The target is omega-amidase YafV, from Bacteroidales, or possibly one domain of it: MKIALVQSPLAWGELQENLQNFDKKMAECEDCDVILLPEMFTSGCMMIKKSAEVAFAAKESVANAYPVVEEKMLAWAKRQHALVMGSTVYRENGKYYNRLIAAFPEGNCRYYDKRHCFRMGGENEHFTPGDRQLTFEFRGVKIAAFICYDLRFPVWCRNTQNYDLAVFVANWPESRREVWKTLLKARAIENQAFVAGVNCVGEDDNGLTYSGDSMVADARGREVGSTSPGNEAIIRVELDIEKLRQFRKKFPVLDDRDDFLFREK

The starting binder is a nanobody, numbered here straight along its chain: EVQLVESGGGLVQPGGSLRLSCVGSGRTSSFAFMGWYRQAPGQEPEFLARILSSGTLFYADSVKGRFTISRDLAKSTVYLQMDYLKPEDTAVYYCNAGDRGRNEIAWGQGTQVTVSS

Modelled complex:
């Protein structure tokens, strides 16, 4: 399976500028099965440390465009013959979600709402936690989808469904880049899966910096693809799923995993 | 308020045809997309077909060549022509739409299709 990670700056709060930027970058993702976009690729996570008025206006503007964003991602998926994944604001019954859309080249969509809203950045005050995990099969590969802060919560990310690839779309600050890099590798090792983390780069309107550090880690915790820090980049990585499945047969750690249930489910 | 109302379901013999309609009522705003899903009892919804505002078409492999999606923009209506129907096509058929006017995904209540001798 060939995956593309689109490490890009974001135009913070500027929906049309972001859609134009990713439309251009989408064309560069040729001969890919899966194309990964950063968390909130439509606007960035502007709700963090902005004035309440600006944050509310940005959230409303992006939420109002949700059908257009879904339409655009489906058009990208068909054009590139690839699964396209990224997150945006979704509104339902007066509640707001950080929603990852998985747009299939066949025209279907699957959805994941971010489970763990970042408390210290104020995300938990503006967004409702999701309550469902997403795992699906695409072109013979089982894929699980997660968002940013979810990476810190191994119980939620635990490979109970035998996924081959876990995806993390993110706006992860440079100040915590070592945590990002360490946890991506840890999730790959403990779950015996490829882990792909796609992040943005640049500086947001609040002065926070993002170094990207997008990567793919294999089941041994090796970086099989990575970006230069701070640079805009589109990286393509070929995942050897047969080699992963051979490794699982040789070292069947997943057979020893605990069974558990989430309390409120 | 936009409502989606499916019609054209019913009982048909194997090998027969049905044409489903889905009419948007209320606001006459343009949809970003319209599509069809089906659900058999105890199963997850299955994607069938979708049409984008650009006219771009999608079909699930399970129905490609037998089902055809089309639209009438003036009537805010999408159609699903279903040919060479099989007993395994028995399900409740739902339409949906990305409603730009309400900034949400709208769903119909569904129409029953039964393929049986």
């Amino acid at each position: 399976m060939k995956i593309a990670l689109v490490q890009s700056p974001l135009a913070w709060g500027e929906l049309q500028e972001n859609l134009q930027n990713f439309d251009k970058k989408m064309a560069e993702c040729e001969d890919c099965d899966v194309i990964l976009l950063p968390e909130m690729f439509t606007s960035g996570c502007m709700m963090i440390k902005k004035s309440a008025e600006v944050a509310f206006a940005a959230k409303e503007s992006v939420a109002n465009a949700y059908p257009v964003v879904e339409e655009k991602m489906l058009a990208w998926a068909k054009r590139q013959h690839a699964l396209v994944m990224g997150s945006t604001v979704y509104r339902e019954n007066g509640k707001y979600y950080n929603r990852l859309i998985a747009a299939f080249p066949e025209g279907n969509c699957r959805y994941y709402d971010k489970r763990h809203c970042f408390r210290m950045g104020g995300e938990n005050e503006h967004f409702t936690p999701g309550d469902r995990q997403l795992t699906f099969e695409f072109r013979g590969v089982k894929i699980a989808a997660f968002i940013c802060y979810d990476l810190r919560f191994p119980v939620w990310c635990r490979n109970t469904q035998n996924y081959d690839l876990a995806v993390f779309v993110a706006n992860w600050p440079e100040s915590r880049r070592e945590v990002w890099k360490t946890l991506l590798k840890a999730r790959a090792i403990e779950n015996q899966a490829f882990v792909a983390g796609v992040n943005c780069v640049g500086e947001d309107d609040n002065g926070l910096t993002y170094s990207g550090d997008s990567m793919v880690a294999d089941a041994r915790g090796r970086e099989v693809g990575s970006t230069s820090p701070g640079n805009e980049a589109i990286i393509r990585v070929e995942l050897d799923i047969e080699k992963l499945r051979q490794f699982r047969k040789k070292f069947p750690v997943l057979d020893d995993r605990d069974d558990f249930l989430f309390r409120e489910k | 308020e936009v409502q989606l109302v499916e019609s054209g379901g019913g009982l048909v013999q194997p090998g027969g045809s049905l044409r489903l309609s889905c009419v948007g009522s209320g606001r006459t705003s343009s949809f970003a997309f319209m599509g069809w899903y089906r659900q058999a009892p105890g199963q997850e919804p299955e994607f069938l077909a979708r049409i984008l505002s650009s006219g771009t078409l999608f079909y699930a492999d399970s129905v490609k060549g037998r089902f055809t999606i089309s639209r009438d923009l003036a009537k805010s209506t999408v159609y699903l022509q279903m040919d060479y129907l099989k007993p395994e096509d028995t399900a409740v058929y739902y339409c949906n739409a990305g409603d730009r006017g309400r900034n949400e995904i709208a769903w119909g209540q569904g129409t029953q299709v039964t393929v049986s001798s």

The site centers on a helical stretch of the target from A63 to K78, with the acidic E70 and E71 in the middle, the greasy L74 beside them and the basic K78 at one end. Next to it lie strands and loops that include Y90 to N93 and P105 to Y111. Every structure and outcome we will see is computed, and none has been tested at the bench.

At the start, the binder's CDR2 covers the K78 end of this stretch and, with framework residue F47, reaches the target's loop and strand around G107. CDR1 sits over the middle, and CDR3 extends toward the target's N64. Each round edits the incumbent, meaning the best design so far, and is judged against it.

## Round 1

We begin with F33M+T56R+N103L, and the result is a large predicted loss. In the incumbent, the binder's F33 in CDR1 rests against the target's E70, T56 in CDR2 lies against the target's K78, and N103 in CDR3 hydrogen-bonds to the target's N64. The model cannot place the variant reliably, so we have no new contacts to inspect. Chemistry offers some suspects: arginine brings a positive charge up to a lysine, leucine has no side-chain hydrogen bond to offer, and methionine gives up a flat ring. With the edits made together, we cannot separate their effects.

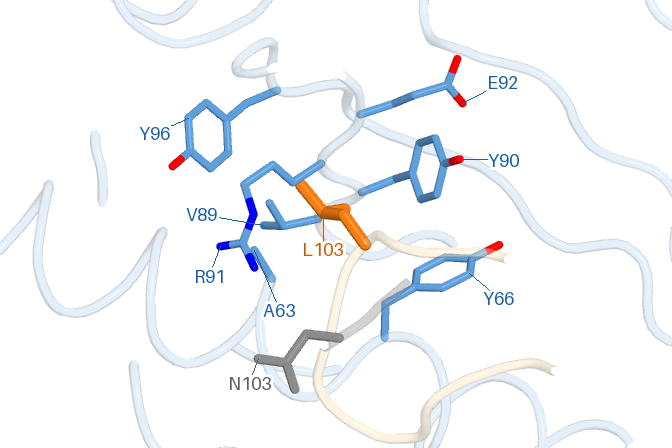
N103L, laid onto the incumbent's pose near the target's A63, Y66, Y90 and R91, with the old side chain gray, the new one orange and target residues blue. These views use one predicted model apiece and draw its polar contacts as dashes; only those that persist from model to model count as bonds in the text.

## Round 2

F33L+R50Y+S54G is far inferior by the score. The binder's R50, in CDR2, normally forms a salt bridge with the target's E70, leans on L74 and hydrogen-bonds to the backbone of G107, tying the helix and the neighboring strand together. Tyrosine lacks the charge for that job. Meanwhile the binder loses its ring at 33, while S54 had only grazed the target's E71. No dependable pose emerges, plausibly because both partners of the target's E70 change at once.

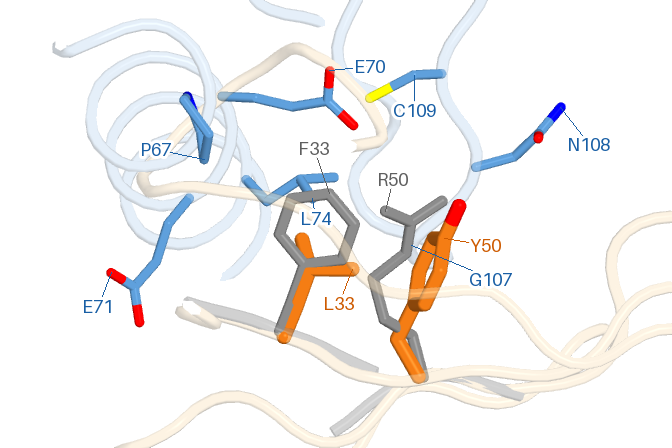
R50Y and F33L, overlaid on the incumbent's pose by the target's E70, L74 and G107.

## Round 3

With L52K+R100G+R102H, the model finds binding much less likely. The binder's L52 had been nestled against the target's E71, L74 and A75. Lysine might seem a match for the glutamate, but it also puts a charge against a hydrophobic patch. In CDR3, glycine removes R100's salt bridge to the target's E71 and its contact with V68, while R102 had hardly reached the target's R91. The variant's position is uncertain, so any blame remains an inference.

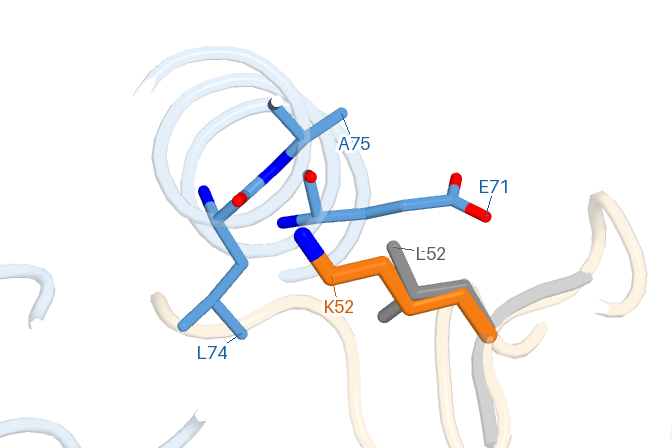
L52K, superimposed on the incumbent's pose beside the target's E71, L74 and A75.

## Round 4

F33L+R50H+D99S gives a clear predicted loss. Here we can see the binder shift. L33 lies against the target's N108 instead of E70. H50, shorter than arginine and mostly uncharged, lets go of the target's E70 and L74, touches E106 and N108, and hydrogen-bonds to the backbone of E106. Position 99 of the binder stays marginal, brushing the target's Y111 rather than P67.

The binder's A32 also leaves the target's P67 and E71. New hydrogen bonds form from CDR3 to the target's R99 and R110, but apparently they do not make up for the lost hold on the helix.

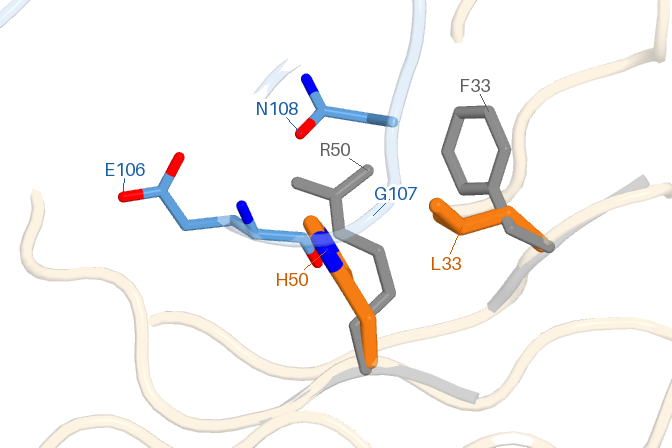
R50H and F33L near the target's E106, G107 and N108, with the old binder laid onto the new pose.

## Round 5

Next comes S54T+F58L+D99T, which scores far below the incumbent. The binder's S54 and D99 were only at the fringe of the interface. Its F58, in CDR2, spans the target's L74 and K78 on one side and P105, E106 and G107 on the other. Leucine keeps the hydrophobic character but not the broad face. That makes it the natural suspect, though the model offers no trustworthy pose to check.

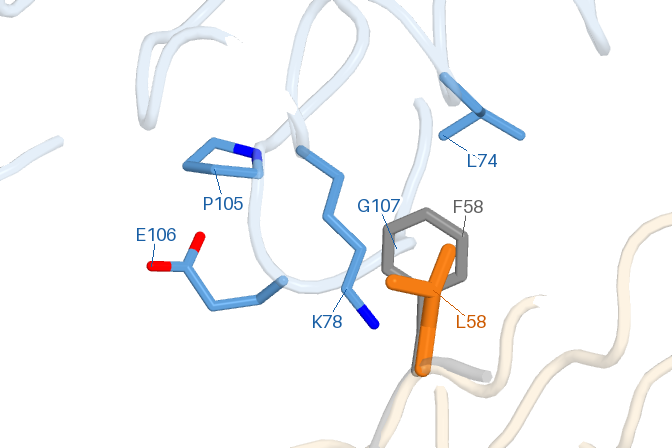
F58L, placed on the incumbent's pose among the target's L74, K78 and P105 to G107.

## Round 6

F33L+L52V+F58L is much less likely to bind, by the model. Each edit looks conservative, yet each trims a binder side chain that lies on the target's helix: F33 on E70, L52 on E71, L74 and A75, and F58 on L74 and K78. The variant has no well-defined placement. A reasonable reading is that being hydrophobic is not enough, and these side chains must also fill the space.

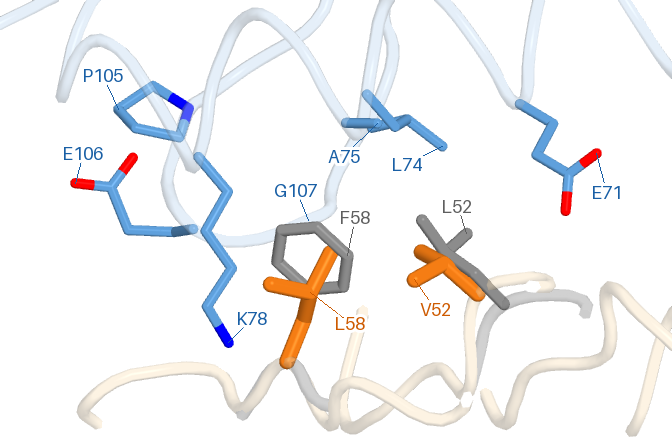
F58L and L52V, overlaid on the incumbent's pose with the target's E71, L74, K78 and P105 to G107.

## Round 7

For F33D+R50Y+S53N, the predicted loss is again large. Aspartate puts a negative charge where the binder meets the target's E70, just as the positive R50 is taken away. The binder's S53 had hydrogen-bonded to the target's E71 through both backbone and side chain, a close arrangement that the longer asparagine may not reproduce. Charge repulsion is a plausible cause, but the model settles on no pose that could show it.

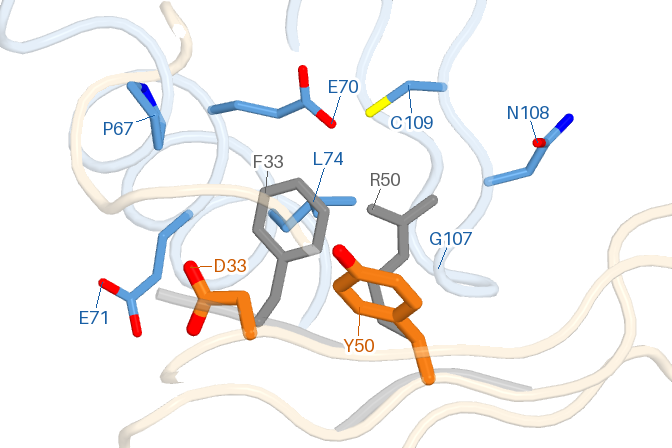
R50Y and F33D, set on the incumbent's pose near the target's E70, E71 and G107.

## Round 8

L57K+F58Y+R100K proves far inferior by the score. The binder's L57 had held the target's K78 through a backbone hydrogen bond. Lysine could keep that bond, but adds a like charge nearby. Tyrosine adds a hydroxyl to the closely surrounded ring at the binder's position 58, and K100 keeps the charge that paired with the target's E71, with a shorter reach. These are modest changes, and with the docking unresolved, the contacts do not explain so large a drop.

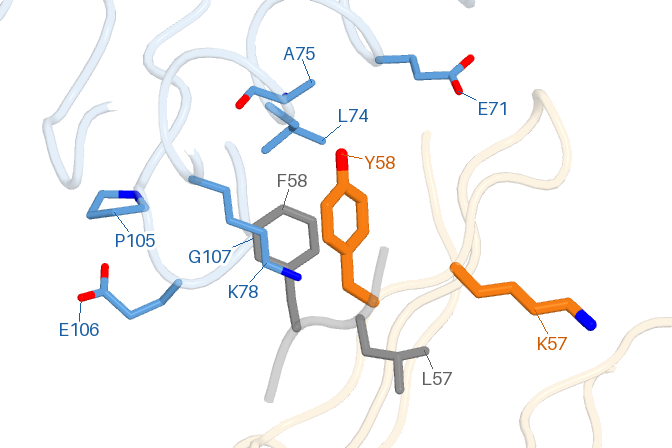
F58Y and L57K, with the target's L74, K78 and P105 to G107.

## Round 9

The model rates A32L+L52W+Y59H much less likely to bind. The binder's small A32, in CDR1, had fitted against the target's P67 and E71, with L52 farther along the same helix. Both now grow considerably, while Y59 had only skimmed the target's E106. We get no reliable structure, but crowding is a sensible guess. Taken with the lysine and valine variants, this suggests that the binder's position 52 suits a medium-sized hydrophobic side chain.

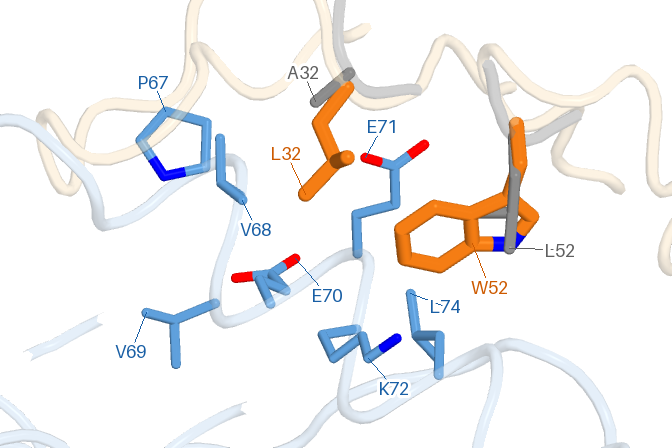
L52W and A32L, laid onto the incumbent's pose along the target's P67, E70, E71 and L74.

## Round 10

S53N+F58W+R102M also brings a heavy predicted loss. Asparagine again replaces the binder's serine that bonded to the target's E71, and methionine replaces an arginine that made little contact. Tryptophan asks the space between the target's L74 and its P105 to G107 segment to accept a larger ring. The pose is again undetermined. Smaller, larger and more polar residues at the binder's position 58 have now all accompanied losses, which hints at a specific fit for phenylalanine.

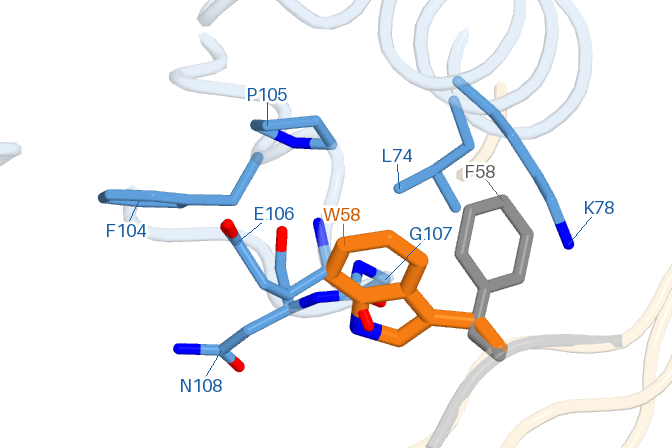
F58W, superimposed on the incumbent's pose between the target's L74, K78 and P105 to G107.

## Round 11

F33R+L57D+F58T leaves the design far less likely to bind, by the model. On paper the charges look attractive, with the binder's R33 near the target's E70 and its D57 near the target's K78. But the old contact at 57 used the backbone, so the new side chain need not point at the lysine, and both phenylalanine rings are gone. No convincing complex forms, suggesting that matching charges cannot stand in for that packing.

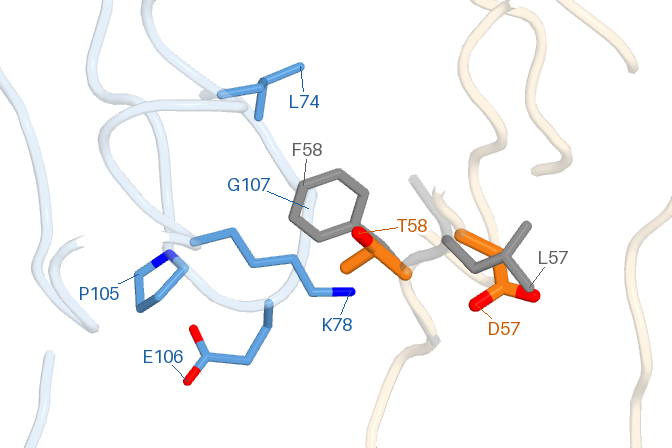
F58T and L57D, overlaid on the incumbent's pose by the target's L74, K78 and P105 to G107.

## Round 12

Y59N+R102D+N103L falls well short of the incumbent by the score. The binder's Y59 and R102 had only glancing contact with the target's E106 and R91, respectively. Aspartate at 102 might complement that target arginine, but no firm pose shows such a pairing. As in round 1, leucine at 103 removes the side chain that hydrogen-bonded to the target's N64, so this spot may prefer something polar.

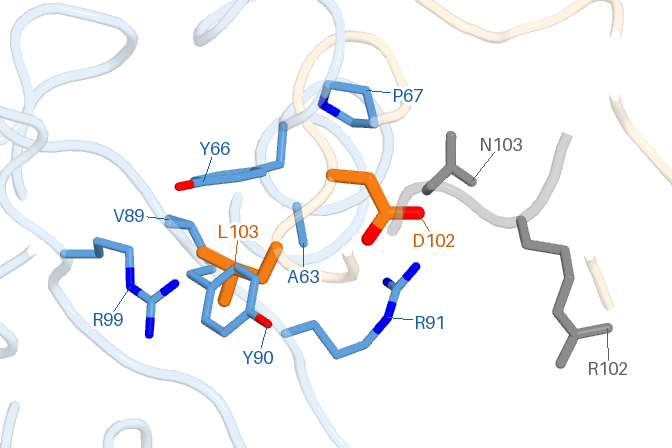
N103L and R102D, placed on the incumbent's pose near the target's A63, Y66, P67 and R91.

## Round 13

T56E+R102S+N103S delivers a large predicted gain and becomes the incumbent. The binder's S103 gives up the asparagine's contact with the target's N64 and hydrogen-bonds to R91. S102 moves from the edge of the target's R91 to brush N64 and P67. The binder's unedited E104 now joins in, lying against the target's E92 and hydrogen-bonding to the backbone of N93.

We can infer that small polar residues let CDR3 settle against this strand, where histidine, methionine or aspartate at 102 and leucine at 103 may not have. The binder's E56 has a suitable charge for the target's K78, but here it is only loosely in touch with K78 and A75. No single edit can claim the credit.

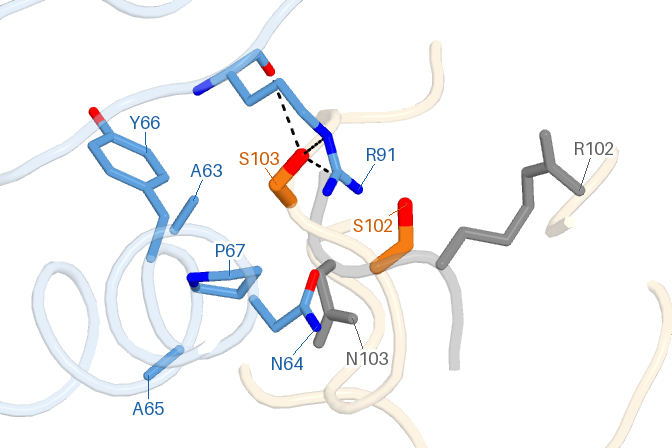
N103S and R102S, with the target's N64, P67 and R91.

## Round 14

Building on that design, S29E+F33Y+G98L is clearly superior by the score, and it takes over as the incumbent. The binder's F33 had been lying on the target's P67, E70 and E71. Y33 keeps a ring against E70, reaches L74, and hydrogen-bonds to the target's E70 and Y111. Unlike the earlier replacements there, it preserves the aromatic face while adding a polar tip.

In CDR3, G98 had scarcely met the target's P67, whereas L98 packs against Y66, P67 and E70, apparently filling unused space. Position 29, in CDR1, makes no lasting contact before or after.

Around these edits, the binder's E56 now forms a salt bridge with the target's K78. The backbone of S102 bonds to the target's R91, and S103 switches from R91 to the backbone of N64. The binder's R50 and L52 lose contact with the target's L74 and A75, respectively. Y33 and L98 are both plausible contributors, but neither is tested alone.

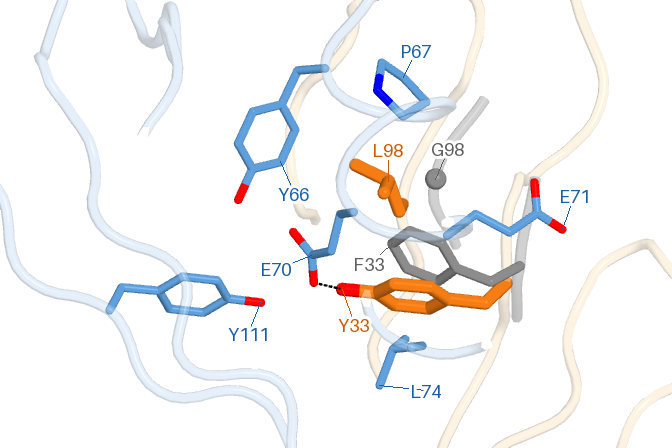
F33Y and G98L, with the target's Y66, P67, E70, L74 and Y111.

## Round 15

D99A+R100F+E104P is level with the incumbent by the score, so these edits are not kept. The binder's position 99 still just grazes the target's P67. F100 trades the salt bridge with the target's E71 for packing on P67 and V68. P104 stays against the target's E92 and removes the meeting of two negative charges there, but loses the hydrogen bond to N93.

Elsewhere, the binder's F58 gains contact with the target's P105, while E56 parts from the target's K78 and L98 from Y66. Gains and losses may simply cancel. Notice that both salt bridges disappear with no net predicted cost.

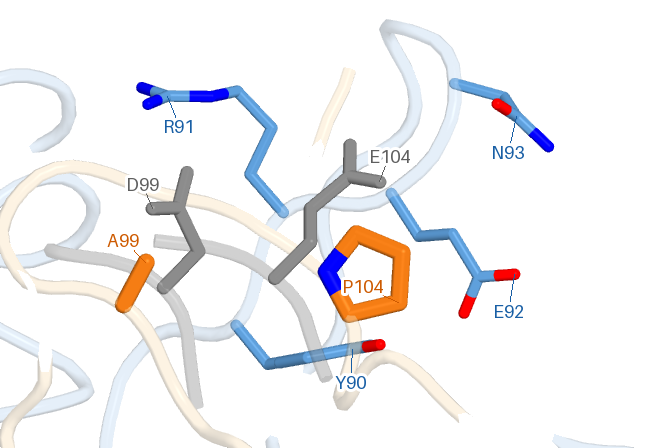
E104P and D99A, with the target's Y90, R91, E92 and N93.

## What the target wants

The best design overall comes from round 14 and carries S29E+F33Y+T56E+G98L+R102S+N103S. It is far superior to the start by the score, and its interface is modelled with confidence.

Its sequence is: EVQLVESGGGLVQPGGSLRLSCVGSGRTESFAYMGWYRQAPGQEPEFLARILSSGELFYADSVKGRFTISRDLAKSTVYLQMDYLKPEDTAVYYCNALDRGSSEIAWGQGTQVTVSS

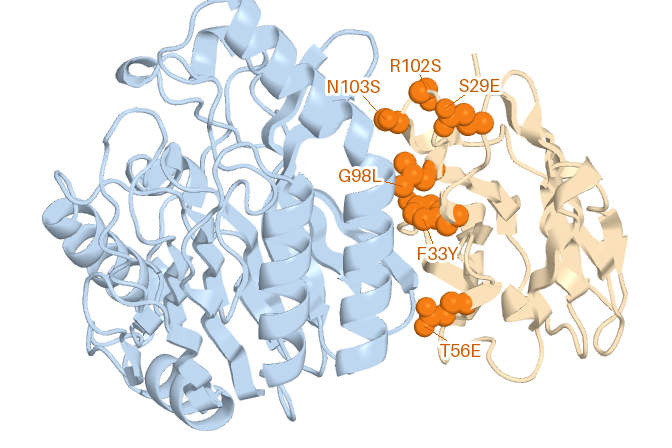
The whole final complex, with the target pale blue, the binder pale orange and the side chains that differ from the start shown as orange spheres.

Because edits always came in groups, these lessons are inferences. On the target's helix, the predictions favor an aromatic residue at binder position 33, particularly a tyrosine that reaches the target's E70 and Y111, and a leucine at 98 over the target's Y66 and P67. They favor keeping the binder's small A32, along with L52 and S53 against the target's E71.

Between the helix and the target's G107, they favor the binder's F58 and R50, with framework residues Y37 and F47 meeting the target's N108. By the target's K78, the binder's L57 supplies a backbone hydrogen bond, and glutamate suits position 56, though its salt bridge looks dispensable.

In CDR3, they favor small polar residues at 102 and 103, with the loop lying along the target's Y90 to N93 and the binder's I105 against the target's Y111. There is some latitude at binder positions 99, 100 and 104, and 100 appears to accept either arginine or phenylalanine.

What the predictions disfavor in the binder is losing the ring at 33, replacing R50 or F58, resizing or charging L52, adding bulk at 32, 53 or 103, and bringing positive charge toward the target's K78.